Design review of a minibinder against a putative sterol carrier protein

The target is a putative sterol carrier protein from Bacillales.

Target sequence: MTKDYSVKEIFDKIEQALNENPKPIEGINAIYQYDLSGDDGGTYQLHLSGGEAKVYDDSPNQADCTLQMSVNDFKEMLMGNLSGTAAFMSGKLKVKGNIGLAMKLENLLRQYDVNQYI

Starting binder sequence: GLTKEELREELQEIMSEMSDKDVLETYIALAERRGMLEYDPNQEPVPVPKEEIIAMIVEHGSYDILEEILSDLQ

All structures and outcomes here are computed, so each verdict rests on a prediction and not on an experiment.

1. The binder substitution Leu37Ile ranks worse than the starting design, which remains the parent sequence. Leu37 sits in a loop and packs against the target's Val95 and Ile99. The mutant cannot be placed reliably on the target, so its contacts are unknown. Isoleucine is as hydrophobic as leucine but branches next to the backbone, which suggests that shape matters at this position.

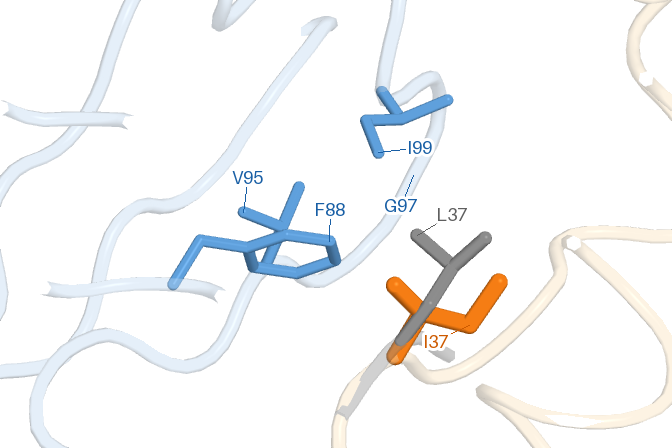
Leu37Ile, with the old side chain in gray, the new one in orange and target residues Phe88, Val95, Gly97 and Ile99 in blue. These views use one predicted model apiece and draw its polar contacts as dashes; a bond that most other predictions lack is treated as absent in the text.

2. With Met36Glu, Leu37Phe and Glu38Leu together, the modelled interface deteriorates sharply, and the mutant is dropped. In the parent sequence, binder residues 36 and 38 form backbone hydrogen bonds with the target's Val95, and residue 38 also with Gly97. Met36 lies against target Phe88 and Met89, while Glu38 makes a salt bridge to target Lys94. No dependable pose emerges for the mutant. A carboxylate beside a hydrophobic patch is a plausible cause, but none of the three substitutions is isolated here.

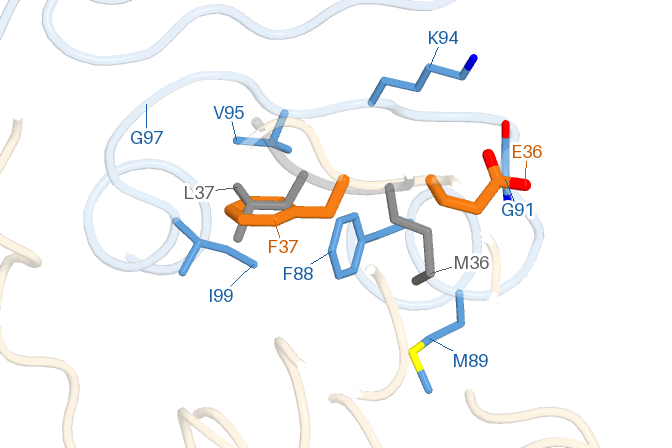
Met36Glu and Leu37Phe, shown with target residues Phe88, Met89, Lys94, Val95 and Ile99.

3. The Ile28Met mutant is predicted to bind more tightly and becomes the parent sequence. Old and new side chains both reach from helix 2 to the target's Ile99, and the longer, more flexible methionine may fit it more comfortably. Elsewhere, binder Val46 gains a backbone hydrogen bond to target Asn98 while losing contact with Lys104, and binder Ile53 leaves target Met103. The benefit may therefore involve a small shift in how the whole binder sits.

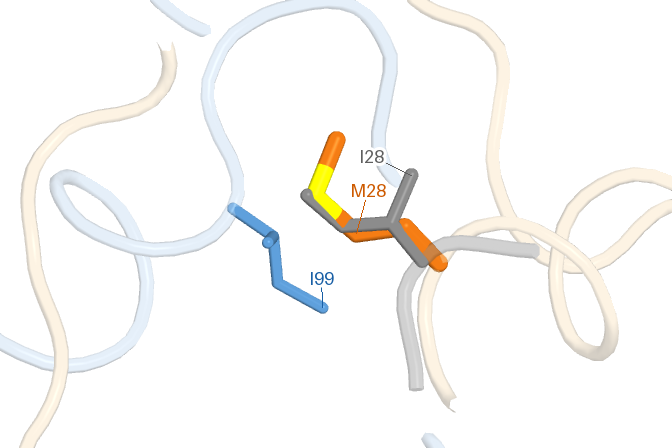
Ile28Met beside the target's Ile99.

4. Combining Met28His, Met36Gln and Leu37Arg gives a mutant that ranks far lower and is not kept. The three original side chains cover hydrophobic target residues: Met28 meets Ile99, Met36 meets Phe88 and Met89, and Leu37 meets Val95. All three replacements are polar or charged, and the binder's placement becomes uncertain. Burying such groups against a nonpolar surface probably costs too much lost hydration, though the share of each is unknown.

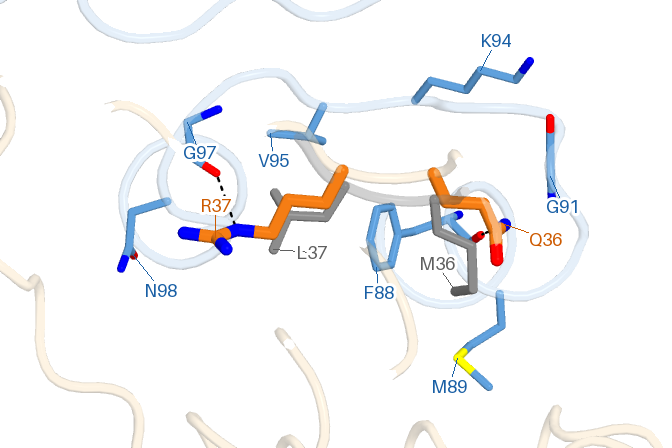
Met36Gln and Leu37Arg, with target residues Phe88, Met89, Val95 and Asn98.

5. Tyr39Ala leaves the ranking about where it was, and the parent sequence keeps its tyrosine. Either residue at this loop position only grazes the target's Gly97. The aromatic ring seems to add little to the interface, despite lying next to the hydrogen-bonded stretch of the loop.

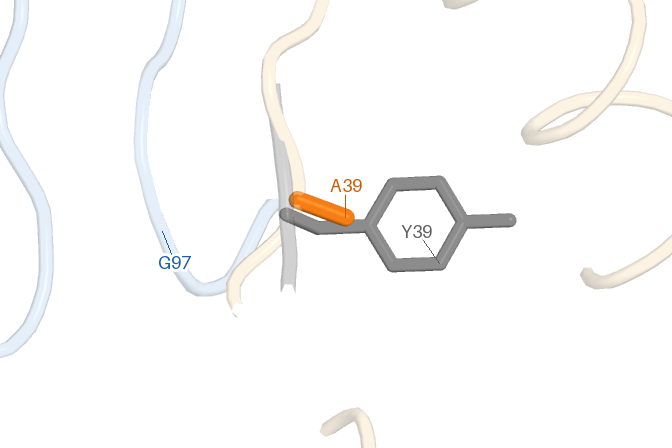
Tyr39Ala near the target's Gly97.

6. Predicted binding is essentially unchanged by Glu17Lys, which is not carried forward. This helix 1 position has no lasting contact with the target before or after the substitution, which probably explains why even a reversal of charge makes so little difference.

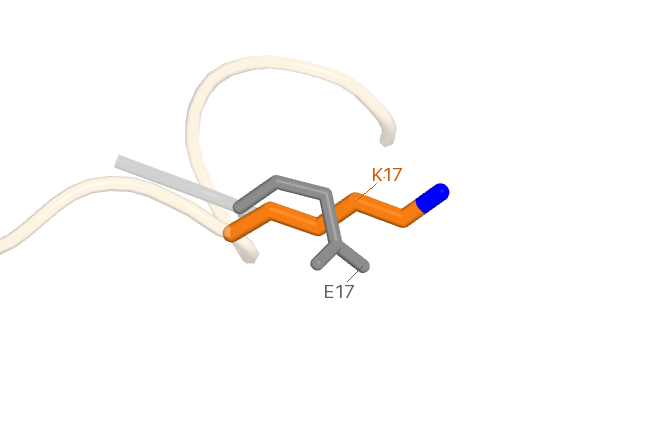
Glu17Lys, with no target residue close enough to be drawn.

7. Met36Ile ranks about level with the parent sequence, so methionine stays. Isoleucine preserves the packing against target Phe88 and the backbone hydrogen bond with Val95, but it no longer reaches the target's Met89. That contact appears dispensable for this binder position.

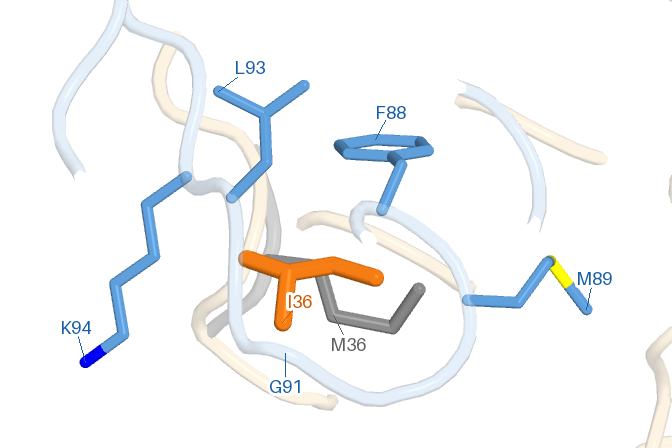
Met36Ile among target residues Phe88, Met89, Leu93 and Lys94.

8. Leu30Met, Gly35Lys and Met36Val are introduced together, and the modelled interface improves, making this the new parent sequence. Met30, in helix 2, brushes the target's Met89, where leucine had no regular contact. Loop residue Lys35, like the glycine before it, only skims target Lys94. Val36 retains target Phe88 and the backbone bond with Val95, and packs against Lys94 in place of Met89. Meanwhile, binder Met56 loses target Met89, and binder His60 loses its hydrogen bond to target Thr85. This mutant alone cannot show which substitution provides the gain.

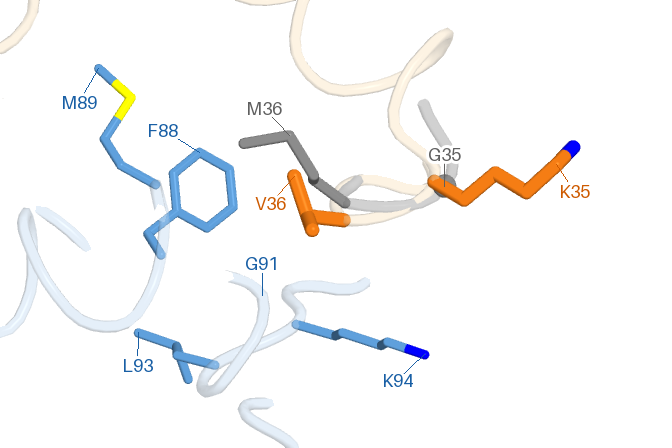
Met36Val and Gly35Lys, with target residues Phe88, Met89, Leu93 and Lys94.

9. The reversion Val36Met is expected to be a weaker binder, and valine is retained. Methionine recovers target Met89, as does binder Met56, but it gives up the packing against target Lys94. This isolates position 36 and shows that valine helps when Met30 and Lys35 are present. Since isoleucine earlier only matched methionine, the advantage may lie in valine's compact size or its new neighbours more than in branching alone.

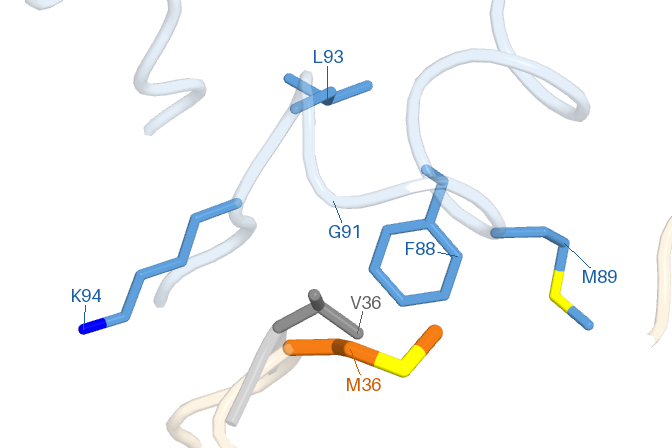
Val36Met, shown with the target's Phe88, Met89 and Lys94.

10. Val46Pro is predicted to bind much more weakly and is discarded. From its loop, Val46 packs against the target's Asn98, Gly100 and Leu101, and its backbone forms a hydrogen bond to Asn98. Proline keeps only the packing with Asn98. Its ring removes the backbone NH and restricts the shapes the loop can take, either of which could account for the lost hydrogen bond and poorer fit.

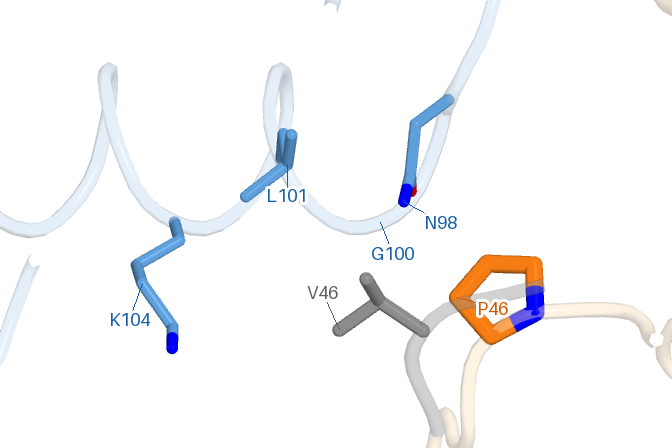
Val46Pro beside target residues Asn98, Gly100, Leu101 and Lys104.

11. A mutant carrying Val36Tyr, Val46Met and Val48Met ranks far worse, so all three loop valines stay. Tyr36 still meets target Phe88 but exchanges Lys94 for Ser90 and Gly91. Met46 stops packing against target Asn98, and Met48 contacts target Gly100 where valine contacted Met103. Binder Met56 and His60 regain their contacts with target Met89 and Thr85, but binder Met28 loses target Ile99. The backbone bonds at positions 36 and 46 survive, so the combined bulk may be pushing the binder into a less favorable position.

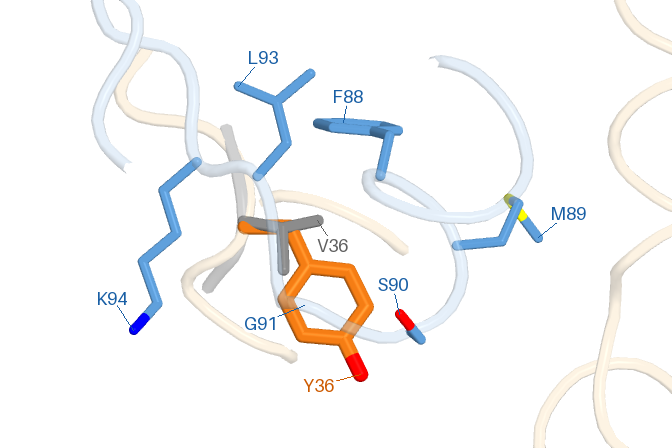
Val36Tyr, with target residues Phe88, Ser90, Gly91 and Lys94.

12. With Val46Ala the modelled interface holds steady, and the parent sequence is unchanged. Alanine no longer packs against target Asn98, but keeps the backbone hydrogen bond to it and the contacts with Gly100 and Leu101. Binder Tyr27 also picks up target Ile99. Set beside the proline result, this suggests that the backbone at position 46 matters more than valine's extra methyl groups.

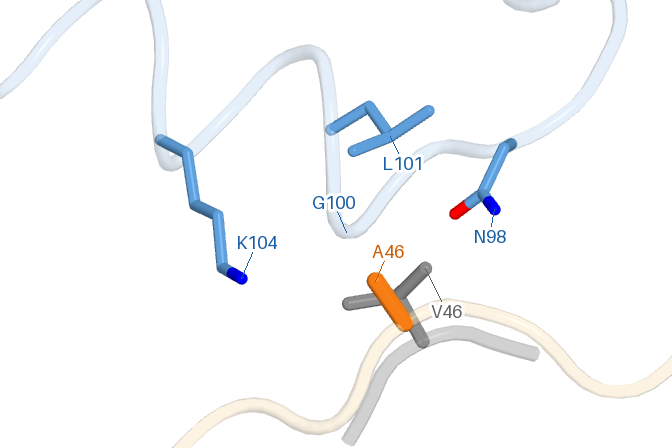
Val46Ala near the target's Asn98, Gly100, Leu101 and Lys104.

13. Leu37Phe ranks much the same as the parent sequence and is not adopted. The ring keeps leucine's contacts with target Val95 and Ile99 and adds Phe88 and Gly97. Binder Tyr27 and Asp40 also gain contacts, with target Ile99 and Gly97 respectively, yet the added packing brings no clear benefit. Tolerance of phenylalanine here hints that Met36Glu or Glu38Leu did the damage in mutant 2, although the surrounding sequence has since changed.

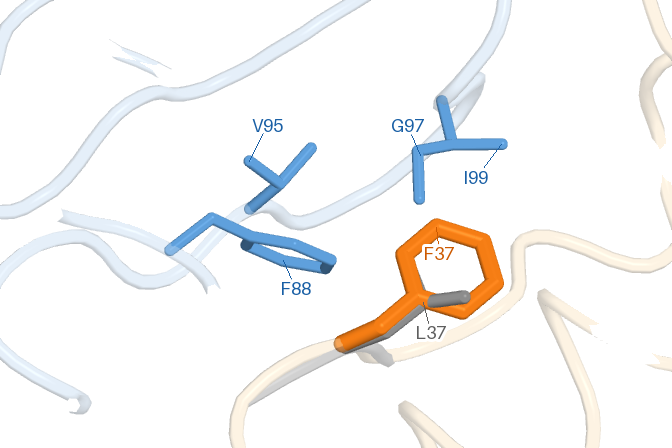
Leu37Phe among target residues Phe88, Val95, Gly97 and Ile99.

14. Glu38Ser makes no appreciable difference to predicted binding, and glutamate stays. Serine loses the packing against target Lys96 while preserving the backbone hydrogen bonds with Val95 and Gly97. The starting design's salt bridge to target Lys94 is already absent from the parent sequence. Position 38 thus appears to work mainly through its backbone, with no need for a negative charge.

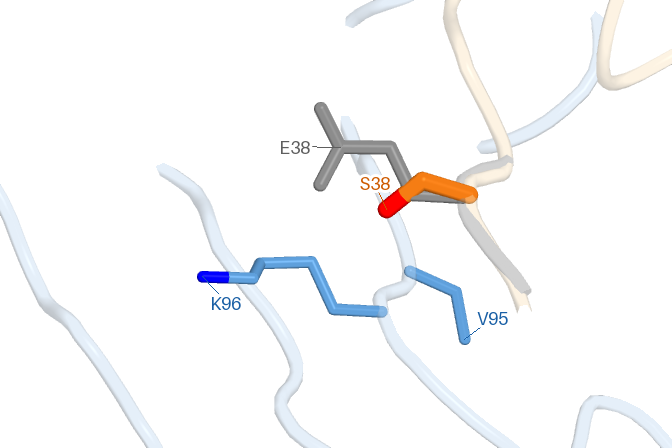
Glu38Ser beside the target's Val95 and Lys96.

15. At the same position, Glu38Tyr ranks lower and is set aside. Tyrosine makes the same backbone bonds with target Val95 and Gly97 as glutamate, and likewise lies against Lys96, so the contacts do not explain the result. A bulky ring may be harder to accommodate in this loop than glutamate or serine.

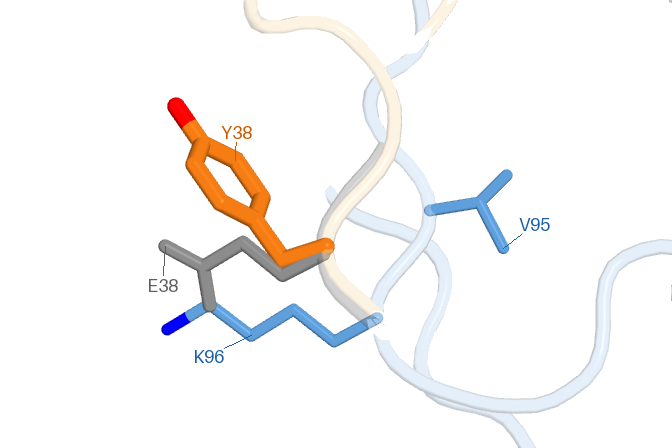
Glu38Tyr beside the target's Val95 and Lys96.

16. Tyr27Leu is expected to be a stronger binder and becomes the parent sequence. Tyr27, in helix 2, packs against the target's Phe88 and Met89, whereas leucine makes only glancing contact with them. The gains appear in helix 3, where Met56 again meets target Met89 and His60 restores its hydrogen bond to target Thr85. Removing the large ring may let that helix settle against the target, an example of a residue helping by making room for others.

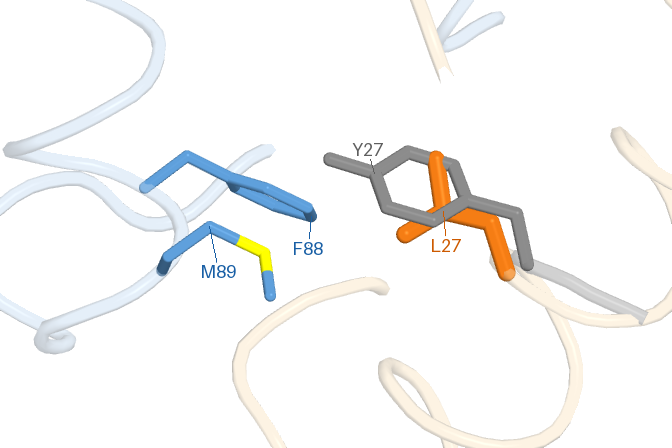
Tyr27Leu, shown with target residues Phe88 and Met89.

17. Glu38Trp, Met56Asp and His60Phe together cause a large deterioration of the modelled interface, and none is kept. Trp38 preserves the backbone bonds and adds packing against target Lys94. Asp56 forms a hydrogen bond to target Thr85 but loses methionine's contacts with Met89 and Met103. Phe60 cannot make histidine's hydrogen bond, and it exchanges target Met89 for Ser83. A hydrogen bond from binder Glu52 to target Asn107 also disappears. Uncovering the target's methionines and placing a charge nearby is a likely cost, but the three effects cannot be separated.

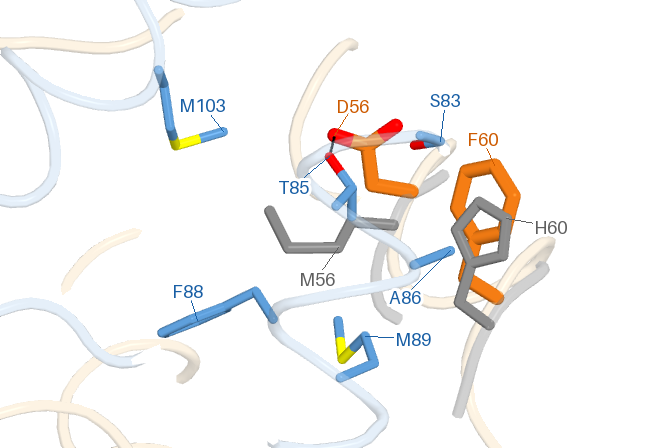
His60Phe and Met56Asp, with target residues Ser83, Thr85, Ala86, Met89 and Met103.

18. The combination of Met30Ile, Glu52Leu and Ile57Tyr is predicted to bind far more weakly, leaving the parent sequence in place. Met30 by now packs against the target's Met89, which Ile30 hardly reaches. In helix 3, Leu52 touches target Asn107 without glutamate's hydrogen bond, and Tyr57 packs against Met89 where isoleucine only grazed it. Binder Leu27 gains target Met103, but binder Val36, Met56 and His60 lose their packing against target Lys94, Thr85 and Ala86 respectively. Such scattered losses suggest a shifted binder, with no single substitution clearly responsible.

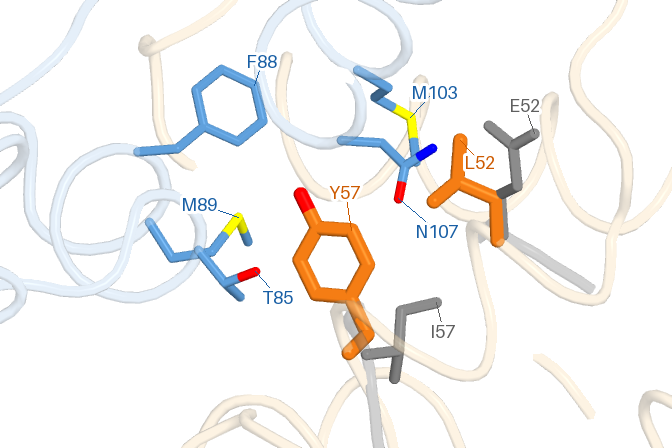
Glu52Leu and Ile57Tyr, with the old binder laid onto the new pose beside target residues Thr85, Met89, Met103 and Asn107.

19. Leu24Gly ranks far lower and is rejected. Leu24 has only marginal contact with the target's Ile99, and glycine has none that persists. Even so, binder Met28 loses target Ile99, and binder Val46 and Glu52 lose their hydrogen bonds to target Asn98 and Asn107. New hydrogen bonds from binder Gln43 and Glu44 to target Asp64 and Asn98 do not compensate. Glycine is a poor helix former and offers no side chain for packing, so it may undermine helix 2 and the interface residues it supports.

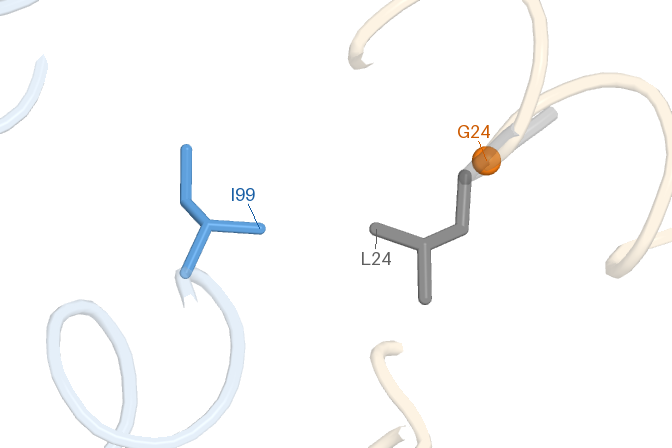
Leu24Gly near the target's Ile99.

The best design overall is mutant 16, which carries Tyr27Leu, Ile28Met, Leu30Met, Gly35Lys and Met36Val. It ranks far higher than the starting design, and its interface is predicted with confidence.

Final binder sequence: GLTKEELREELQEIMSEMSDKDVLETLMAMAERRKVLEYDPNQEPVPVPKEEIIAMIVEHGSYDILEEILSDLQ

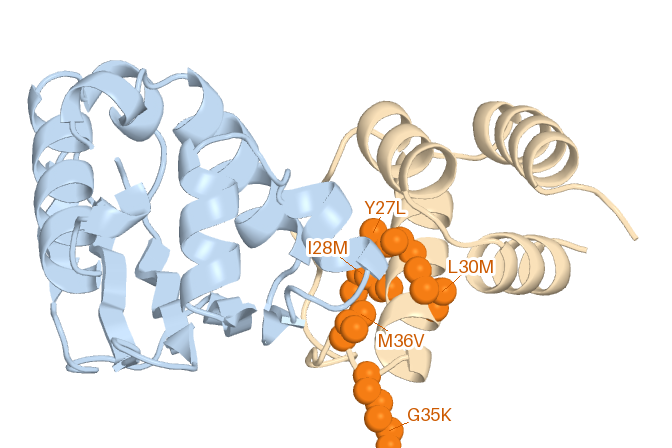
The whole final complex, with the target in pale blue, the binder in pale orange and the side chains that differ from the start as orange spheres.

The predictions favor a binder that combines backbone hydrogen bonds with well-fitted hydrophobic packing. Binder positions 36 and 38 pair with the target's backbone at Val95 and Gly97, and the backbone of position 46 bonds to target Asn98. Compact valine is preferred at 36, against target Phe88 and Lys94. Leucine or phenylalanine suits 37, glutamate or serine suits 38, and valine or alanine suits 46.

In helix 2, the predictions favor methionine at 28, against target Ile99, and leucine over tyrosine at 27. In the best design, binder Ala31 also meets target Phe88; binder Met30, Met56, His60 and Ile65 cover target Met89; and binder Val48, Ile53 and Met56 cover target Met103. The binder's polar Glu52 and His60 form hydrogen bonds to target Asn107 and Thr85. These contacts look worth preserving, although the residues making them were changed only in combinations or not at all. Positions 17 and 39 tolerate the substitutions tried.

The predictions disfavor glycine at 24, isoleucine at 37, tyrosine at 38 and proline at 46. They also disfavor combinations that enlarge the loop valines together, or that put polar or charged groups where hydrophobic residues at 28, 36, 37 and 56 cover the target's nonpolar surface.